The binder covered a stretch of β-sheet on a Cellulomonas protein of the polyketide cyclase / dehydrase and lipid transport family. On this surface, small hydroxyl-bearing side chains lay beside a histidine and a patch of aliphatic residues, with glutamates and arginines around them.

Target sequence: MIPRETSASIELPVPVGEAWQALAAAAREDGTGAWHFEHADVVLDPVITPGEAAGGSARWGEVDFRVAVHLVPRGDGGSLVLFTAEASEEPHGVRSTAHASAAHRKARHDLEAMAEAVGRRVTNPTA

Starting minibinder, 63 residues long: MDEALREAIEKARRFARASGIPHEIRILRFEDDFGDTYYVVSAVRRPPYSSSPDWFSTIVKAR

The two are predicted to dock like this:
């Protein structure tokens, strides 16, 4: 069975404010204020809880996902950046299950790419 | 129920009430590489997906 959720995270050695700036820098903002990630086909709305969380959507394969990112301060002064994706519907039938499995794997891969992109911005903030 | 989780759910419900728009409460459990468990609690506008600020999400550490 394919879980409805998948996630990827990265721990950063900077406070959440800097992590948020890195997240924003890793995205491309469009004319509506939504964020687009070049390494993944994901759209986020960064004004939901500025500095703490953003949410949006993506479609992987034939499956729609609700996507979110959260920033959590760590006790050592660093931050956890957690990307999550939740499928809108549970798959039915054998063929639908196979499509969901492929979508889940691609979703995880793209979430990992997004986390890595944020990490690169922390180590190279002007790039 | 975890006290932090209960508080996060109440925050999400409070957001939904203040918005005046029906929202769905979602809870996701995440365990990091150090064994710490977190709950992501959100209030999300019912489908279709909204790009407006009618979305709330918070994360809390489980006890």
């Amino acid at each position: 069975m394919i879980p409805r959720e998948t996630s990827a995270s990265i721990e950063l050695p900077v406070p959440v404010g800097e992590a948020w700036q890195a997240l924003a820098a890793a995205a491309r903002e469009d004319g509506t204020g939504a964020w687009h990630f070049e390494h993944a086909d994901v759209v986020l709305d960064p004004v939901i809880t500025p500095g703490e969380a953003a949410g949006g959507s993506a479609r992987w394969g034939e499956v729609d996902f609700r996507v979110a990112v959260h920033l959590v301060p760590r006790g050592d002064g660093g931050s956890l950046v957690l990307f999550t994706a939740e499928a809108s519907e549970e798959p039915h039938g054998v063929r639908s299950t196979a499509h969901a499995s492929a979508a889940h794997r691609k979703a995880r891969h793209d979430l990992e790419a997004m986390a890595e992109a944020v990490g690169r911005r922390v180590t190279n903030p002007t790039a | 129920m975890d006290e932090a989780l209960r508080e996060a759910i109440e925050k999400a419900r409070r957001f939904a009430r203040a918005s005046g728009i029906p929202h769905e409460i979602r809870i996701l459990r995440f365990e990091d590489d150090f064994g710490d468990t977190y709950y992501v609690v959100s209030a999300v506008r019912r489908p279709p997906y909204s790009s407006s600020p009618d979305w709330f999400s918070t994360i809390v550490k489980a006890r």

All structures and outcomes described here came from computation, and none was measured in an experiment. Each round was compared with the template, meaning the best design up to that point.

## Round 1: D33N

Taken on its own, D33N appeared to leave predicted binding unchanged. The binder's Asp33, in a loop, had no lasting contact with the target, and asparagine only grazed the target's Glu11. Removing a negative charge near a glutamate brought no evident benefit here, and the starting design remained the template.

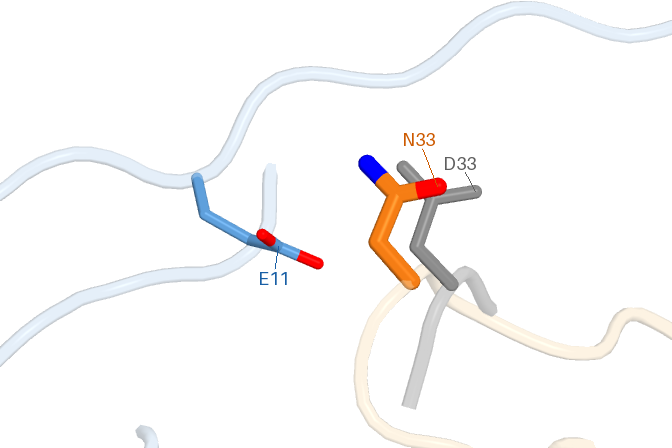
D33N beside the target's Glu11, with the old side chain in gray, the new one in orange and the target in blue. Dashes in these pictures mark polar contacts in a single prediction; only those that persist from model to model count as bonds in the text.

## Round 2: W55Y+F56Y

Computed binding for W55Y+F56Y was essentially unaltered. The binder's loop residue Trp55 rested against the target's Ile48, Gly55 and Ala68, and tyrosine kept the first two while trading Ala68 for Arg66. On the binder's third strand, Phe56 had skimmed the target's Ile48, whereas Tyr56 found no regular partner. The aromatic exchanges seemed tolerable together but were not kept.

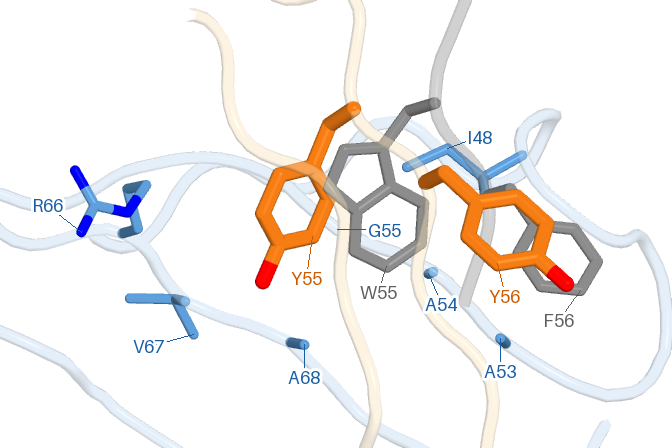
W55Y+F56Y with target residues including Ile48, Gly55, Arg66 and Ala68.

## Round 3: L28F+Y38W

With L28F+Y38W included, the binder was predicted to track the template closely. On its first strand, Phe28 retained leucine's contacts with the target's Glu5 and Thr84 and added Ser7. On its second, Trp38 lay against the target's Leu80, as tyrosine had, and also reached Val72. The larger side chains touched more of the sheet without apparent profit, so the template stood.

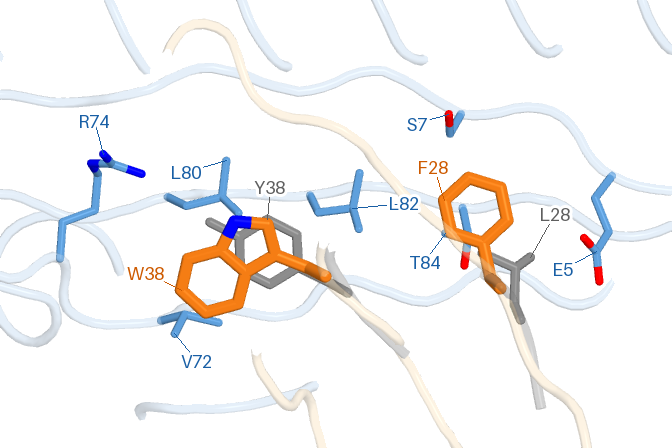
L28F+Y38W with target residues including Glu5, Ser7, Val72, Leu80 and Thr84.

## Round 4: F30H

The predicted affinity of the F30H variant came out ahead of the template's. Phe30, on the binder's first strand, had leaned on the target's Ser7 and Leu82. Histidine preserved that packing, extended it to Ala8 and Ser9, and formed hydrogen bonds with both serines. An imidazole can donate and accept hydrogen bonds while remaining flat, which probably suited this partly polar patch better than a phenyl ring did.

Nearby, the binder's Asp32 settled against the target's Glu11, and its Asp33 came close to the same negative charge. F30H was carried forward.

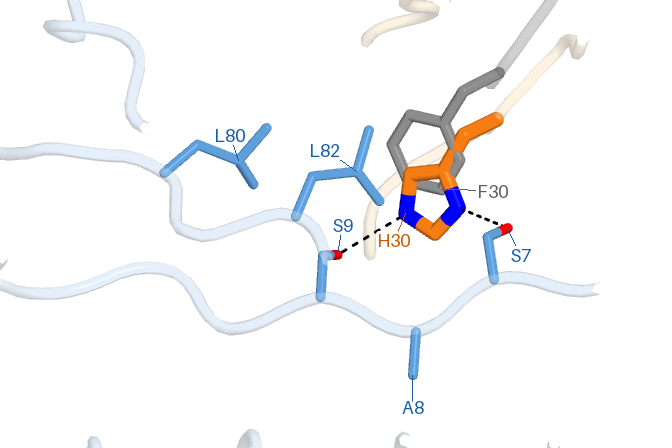
F30H among the target's Ser7, Ala8, Ser9, Leu80 and Leu82.

## Round 5: I59A

By itself, I59A appeared to favor binding in the prediction. Ile59, on the binder's third strand, had touched the target's His70, Val72 and Leu82, while alanine reached only His70. However, the binder's Tyr38 now met the target's Val72, and its Val40 met Leu82, although its Trp55 lost contact with Val67. Trimming a branched side chain may have let neighboring residues sit closer to the target. I59A joined F30H in the template.

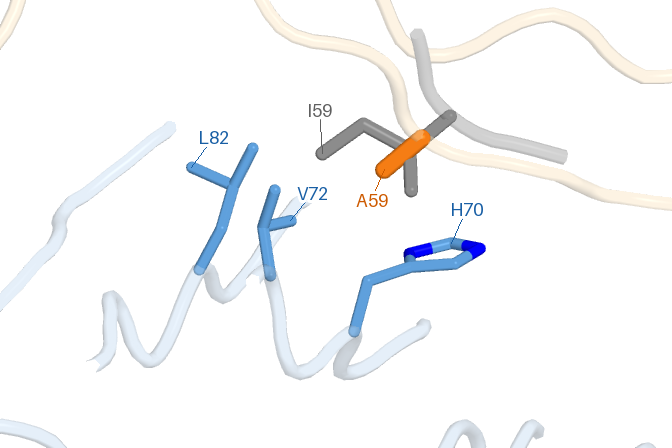
I59A facing the target's His70, Val72 and Leu82.

## Round 6: H30L

The calculation for H30L gave much weaker binding. Leucine kept only the contact with the target's Leu82, giving up the hydrogen bonds and the packing along Ser7, Ala8 and Ser9. The binder also lost the salt bridge from its Arg26 to the target's Glu5 and the contact from its Val40 to Leu82, though its Ser57 gained packing against His70. An aliphatic side chain cannot pair with serine hydroxyls, a likely cause of the decline. The template kept His30.

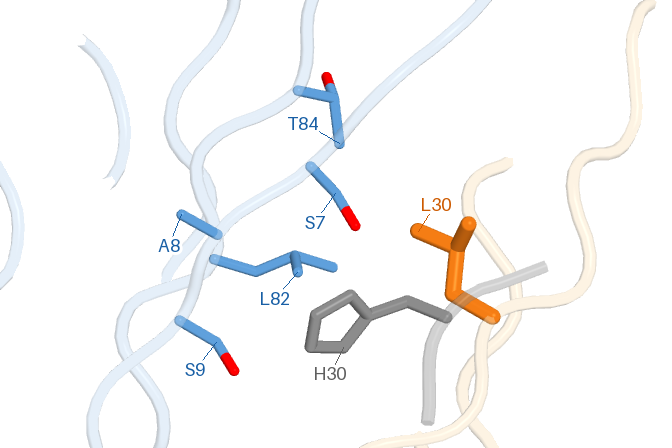
H30L with the target's Ser7, Ala8, Ser9, Leu82 and Thr84.

## Round 7: H30W

As long as it carried H30W, the binder was expected to fall far short of the template. The variant could not be placed reliably on the target, so its contacts were unknown. Tryptophan has a ring NH, but it may have been too bulky for the place histidine occupied beside the target's Ser7 and Ser9. The mutation was set aside.

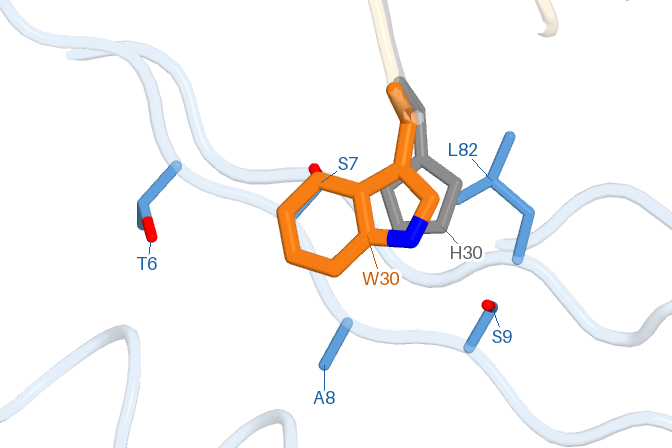
H30W, superimposed on the template's pose, near the target's Thr6, Ser7, Ala8, Ser9 and Leu82.

## Round 8: W55M+S57N

Set against the template, the modelled affinity of W55M+S57N came out far behind. The binder's Trp55 had lain against the target's Ile48 and Gly55, and its third-strand Ser57 had hydrogen-bonded to His70. No dependable bound arrangement emerged for the variant. Loss of the aromatic face, a poor fit of the longer amide, or both could have been responsible, and neither mutation was retained.

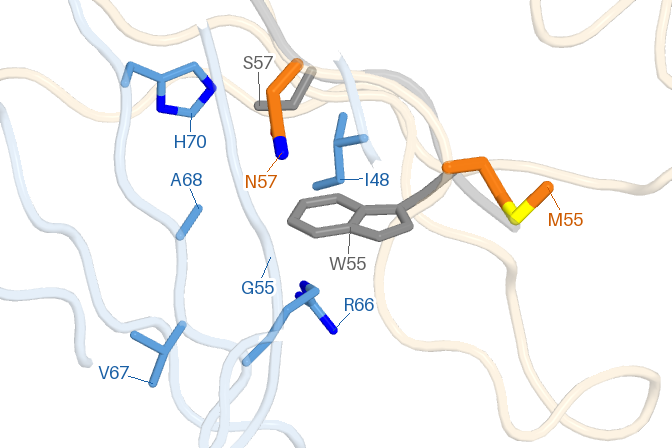
W55M+S57N, overlaid on the template's pose, with target residues including Ile48, Gly55 and His70.

## Round 9: V40L

Considered alone, V40L appeared to disfavor predicted binding. Val40, on the binder's second strand, contacted the target's His70 and Leu82, and leucine exchanged Leu82 for Thr84. The binder's Leu28 lost its own contact with Thr84, and its His30 no longer nestled against Ser7 and Ala8, although its Lys61 reached the target's Arg74. The longer side chain may have crowded the interface and unsettled the first strand. Valine stayed.

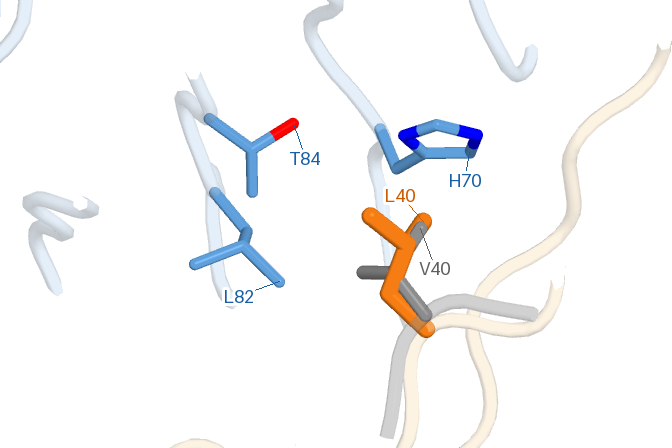
V40L opposite the target's His70, Leu82 and Thr84.

## Round 10: V40A+P48A

Binding computed for V40A+P48A was about the same as the template's. The binder's Ala40 only brushed the target's His70, Leu82 and Thr84, and replacing its loop residue Pro48 removed a faint contact with the target's Ser88. Position 40 seemed to accept shrinking more readily than growth, though the paired mutation left that uncertain. The template was unchanged.

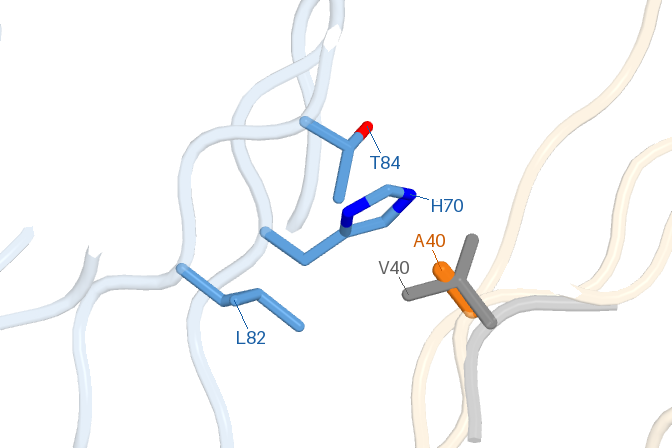
V40A with the target's His70, Leu82 and Thr84.

## Round 11: D33E

With D33E in place, the binder was expected to keep pace with the template. Its Asp33 made a glancing contact with the target's Glu11, and glutamate made none that persisted. Lengthening the side chain while conserving its charge apparently mattered little in this loop, and the mutation was not adopted.

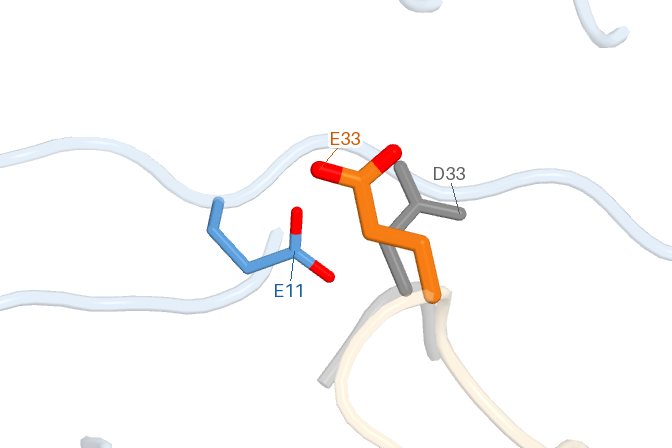
D33E near the target's Glu11.

## Round 12: H30F

The predicted affinity of the H30F variant fell far below the template's. Restored to binder position 30, phenylalanine touched the target's Ser7, Leu82 and Thr84 but made no hydrogen bonds to the serines. The binder's Arg26 lost its salt bridge to Glu5, and its Leu28 and Val40 lost the target's Thr84 and Leu82, respectively. Together with the leucine and tryptophan variants, this suggested a need for both compactness and hydrogen bonding. Histidine was retained.

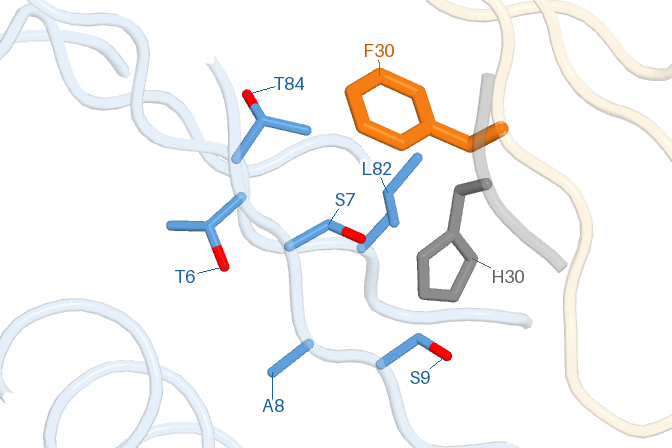
H30F with target residues including Ser7, Ser9, Leu82 and Thr84.

## Round 13: Y49F

In isolation, Y49F appeared neutral for modelled binding. The binder's loop residue Tyr49 had rested on the target's Glu89, and phenylalanine, lacking the hydroxyl, had no consistent partner. That loop-to-loop contact probably contributed little. The template stayed as it was.

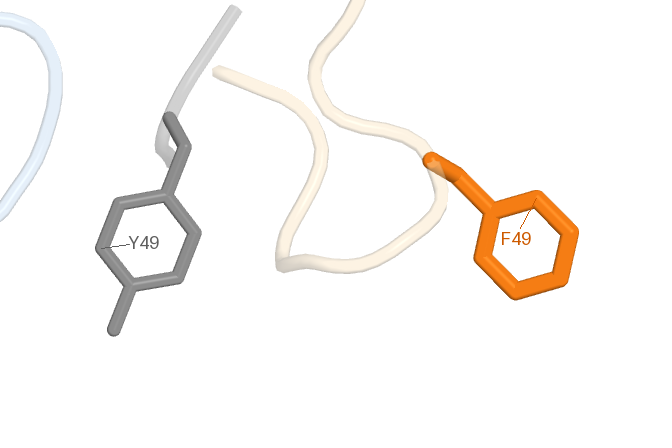
Y49F, with the template binder superimposed on the new pose and no target residue near enough to draw.

## Round 14: R26F

For R26F, the computation indicated far weaker binding. Arg26, on the binder's first strand, had formed salt bridges with the target's Glu5 and Glu86, despite lying near the target's Arg66. The variant's position on the target could not be established with confidence. A phenyl ring offers no charge to complement the carboxylates, which plausibly explained the loss, and arginine was kept.

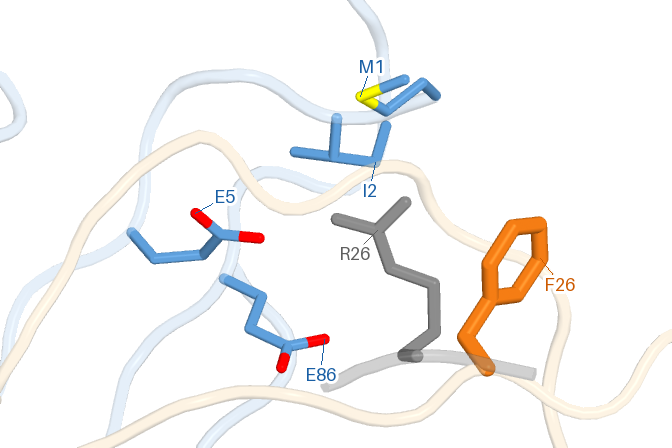
R26F, placed on the template's pose, near the target's Met1, Ile2, Glu5 and Glu86.

## Round 15: D32N

A binder carrying D32N was predicted to stay level with the template. Its first-strand Asp32 had sat against the similarly charged Glu11 of the target, and asparagine kept the contact while replacing the repulsion with a hydrogen bond. Meanwhile, the binder's Arg26 lost its salt bridge to the target's Glu5. These effects may have cancelled, and the mutation was not taken forward.

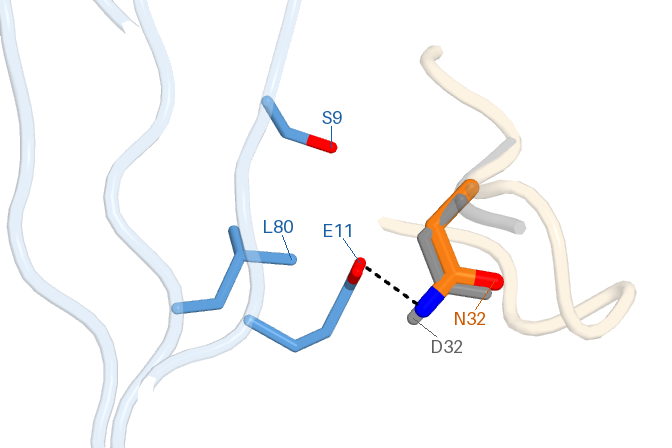
D32N with the target's Ser9, Glu11 and Leu80.

## Round 16: D33N+R45P

The computed affinity of D33N+R45P came out ahead of the template's. Where the binder's Asp33 had scarcely reached the target's Glu11, Asn33 lay against it and formed hydrogen bonds, including one involving the backbone. On the second strand, the binder's Arg45 had lacked a stable partner, and Pro45 lightly touched the target's Arg66.

Packing also shifted elsewhere. The binder's Arg26, Leu28 and Val40 gained the target's Arg4, Ser7 and Thr84, respectively, while its Leu28, Val40 and Trp55 lost Thr84, His70 and Ile48. An amide is a more natural partner for glutamate than another carboxylate is, yet D33N alone had been neutral in the starting design. The gain could therefore have depended on proline's backbone constraint, the intervening mutations or their combination. Both mutations were kept.

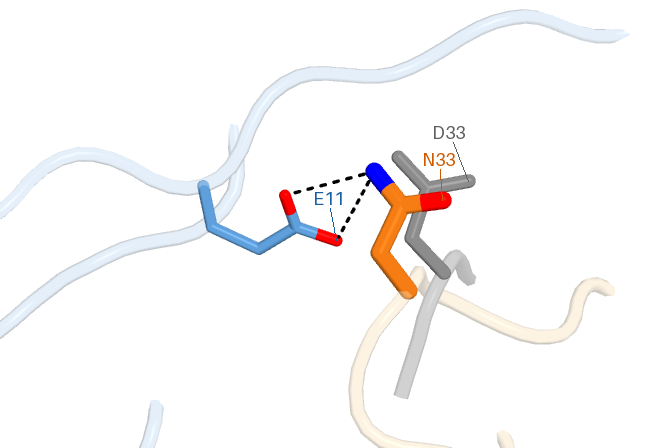
D33N alongside the target's Glu11.

## The resulting design

The best design of the series carried F30H+D33N+R45P+I59A. It was predicted to bind far better than the start, and its interface was modelled with confidence.

Final sequence: MDEALREAIEKARRFARASGIPHEIRILRHEDNFGDTYYVVSAVPRPPYSSSPDWFSTAVKAR

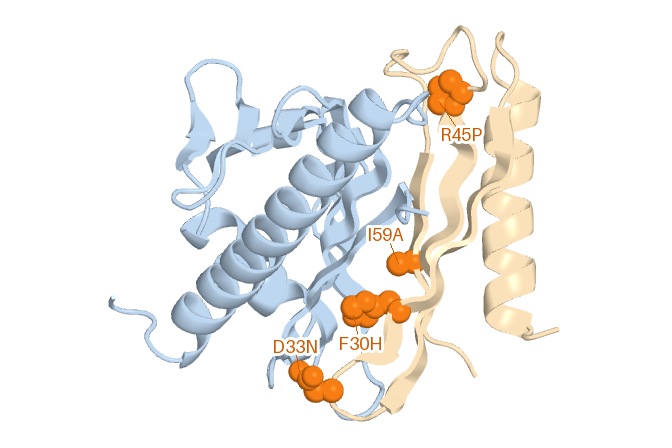
The whole final complex, with the target in pale blue, the binder in pale orange and the side chains that differ from the start as orange spheres.

## What the predictions favored

The clearest preferences lay on the binder's first strand. The predictions favored histidine at position 30, a compact polar ring pairing with the target's Ser7 and Ser9, and arginine at 26, facing the target's Glu5 and Glu86. Small side chains suited binder positions 40 and 59, over the target's Leu82 and His70, and asparagine at 33, opposite the target's Glu11, was favored in company with proline at 45. An aromatic residue at 55 and serine at 57 appeared worth preserving, although their separate contributions were unresolved.

The predictions argued against leucine, phenylalanine or tryptophan at binder position 30, phenylalanine at 26, leucine at 40, and methionine at 55 combined with asparagine at 57. Enlarging positions 28 and 38 together brought no gain. Overall, the modelled surface rewarded well-matched polar groups and modest side-chain size more than added hydrophobic bulk.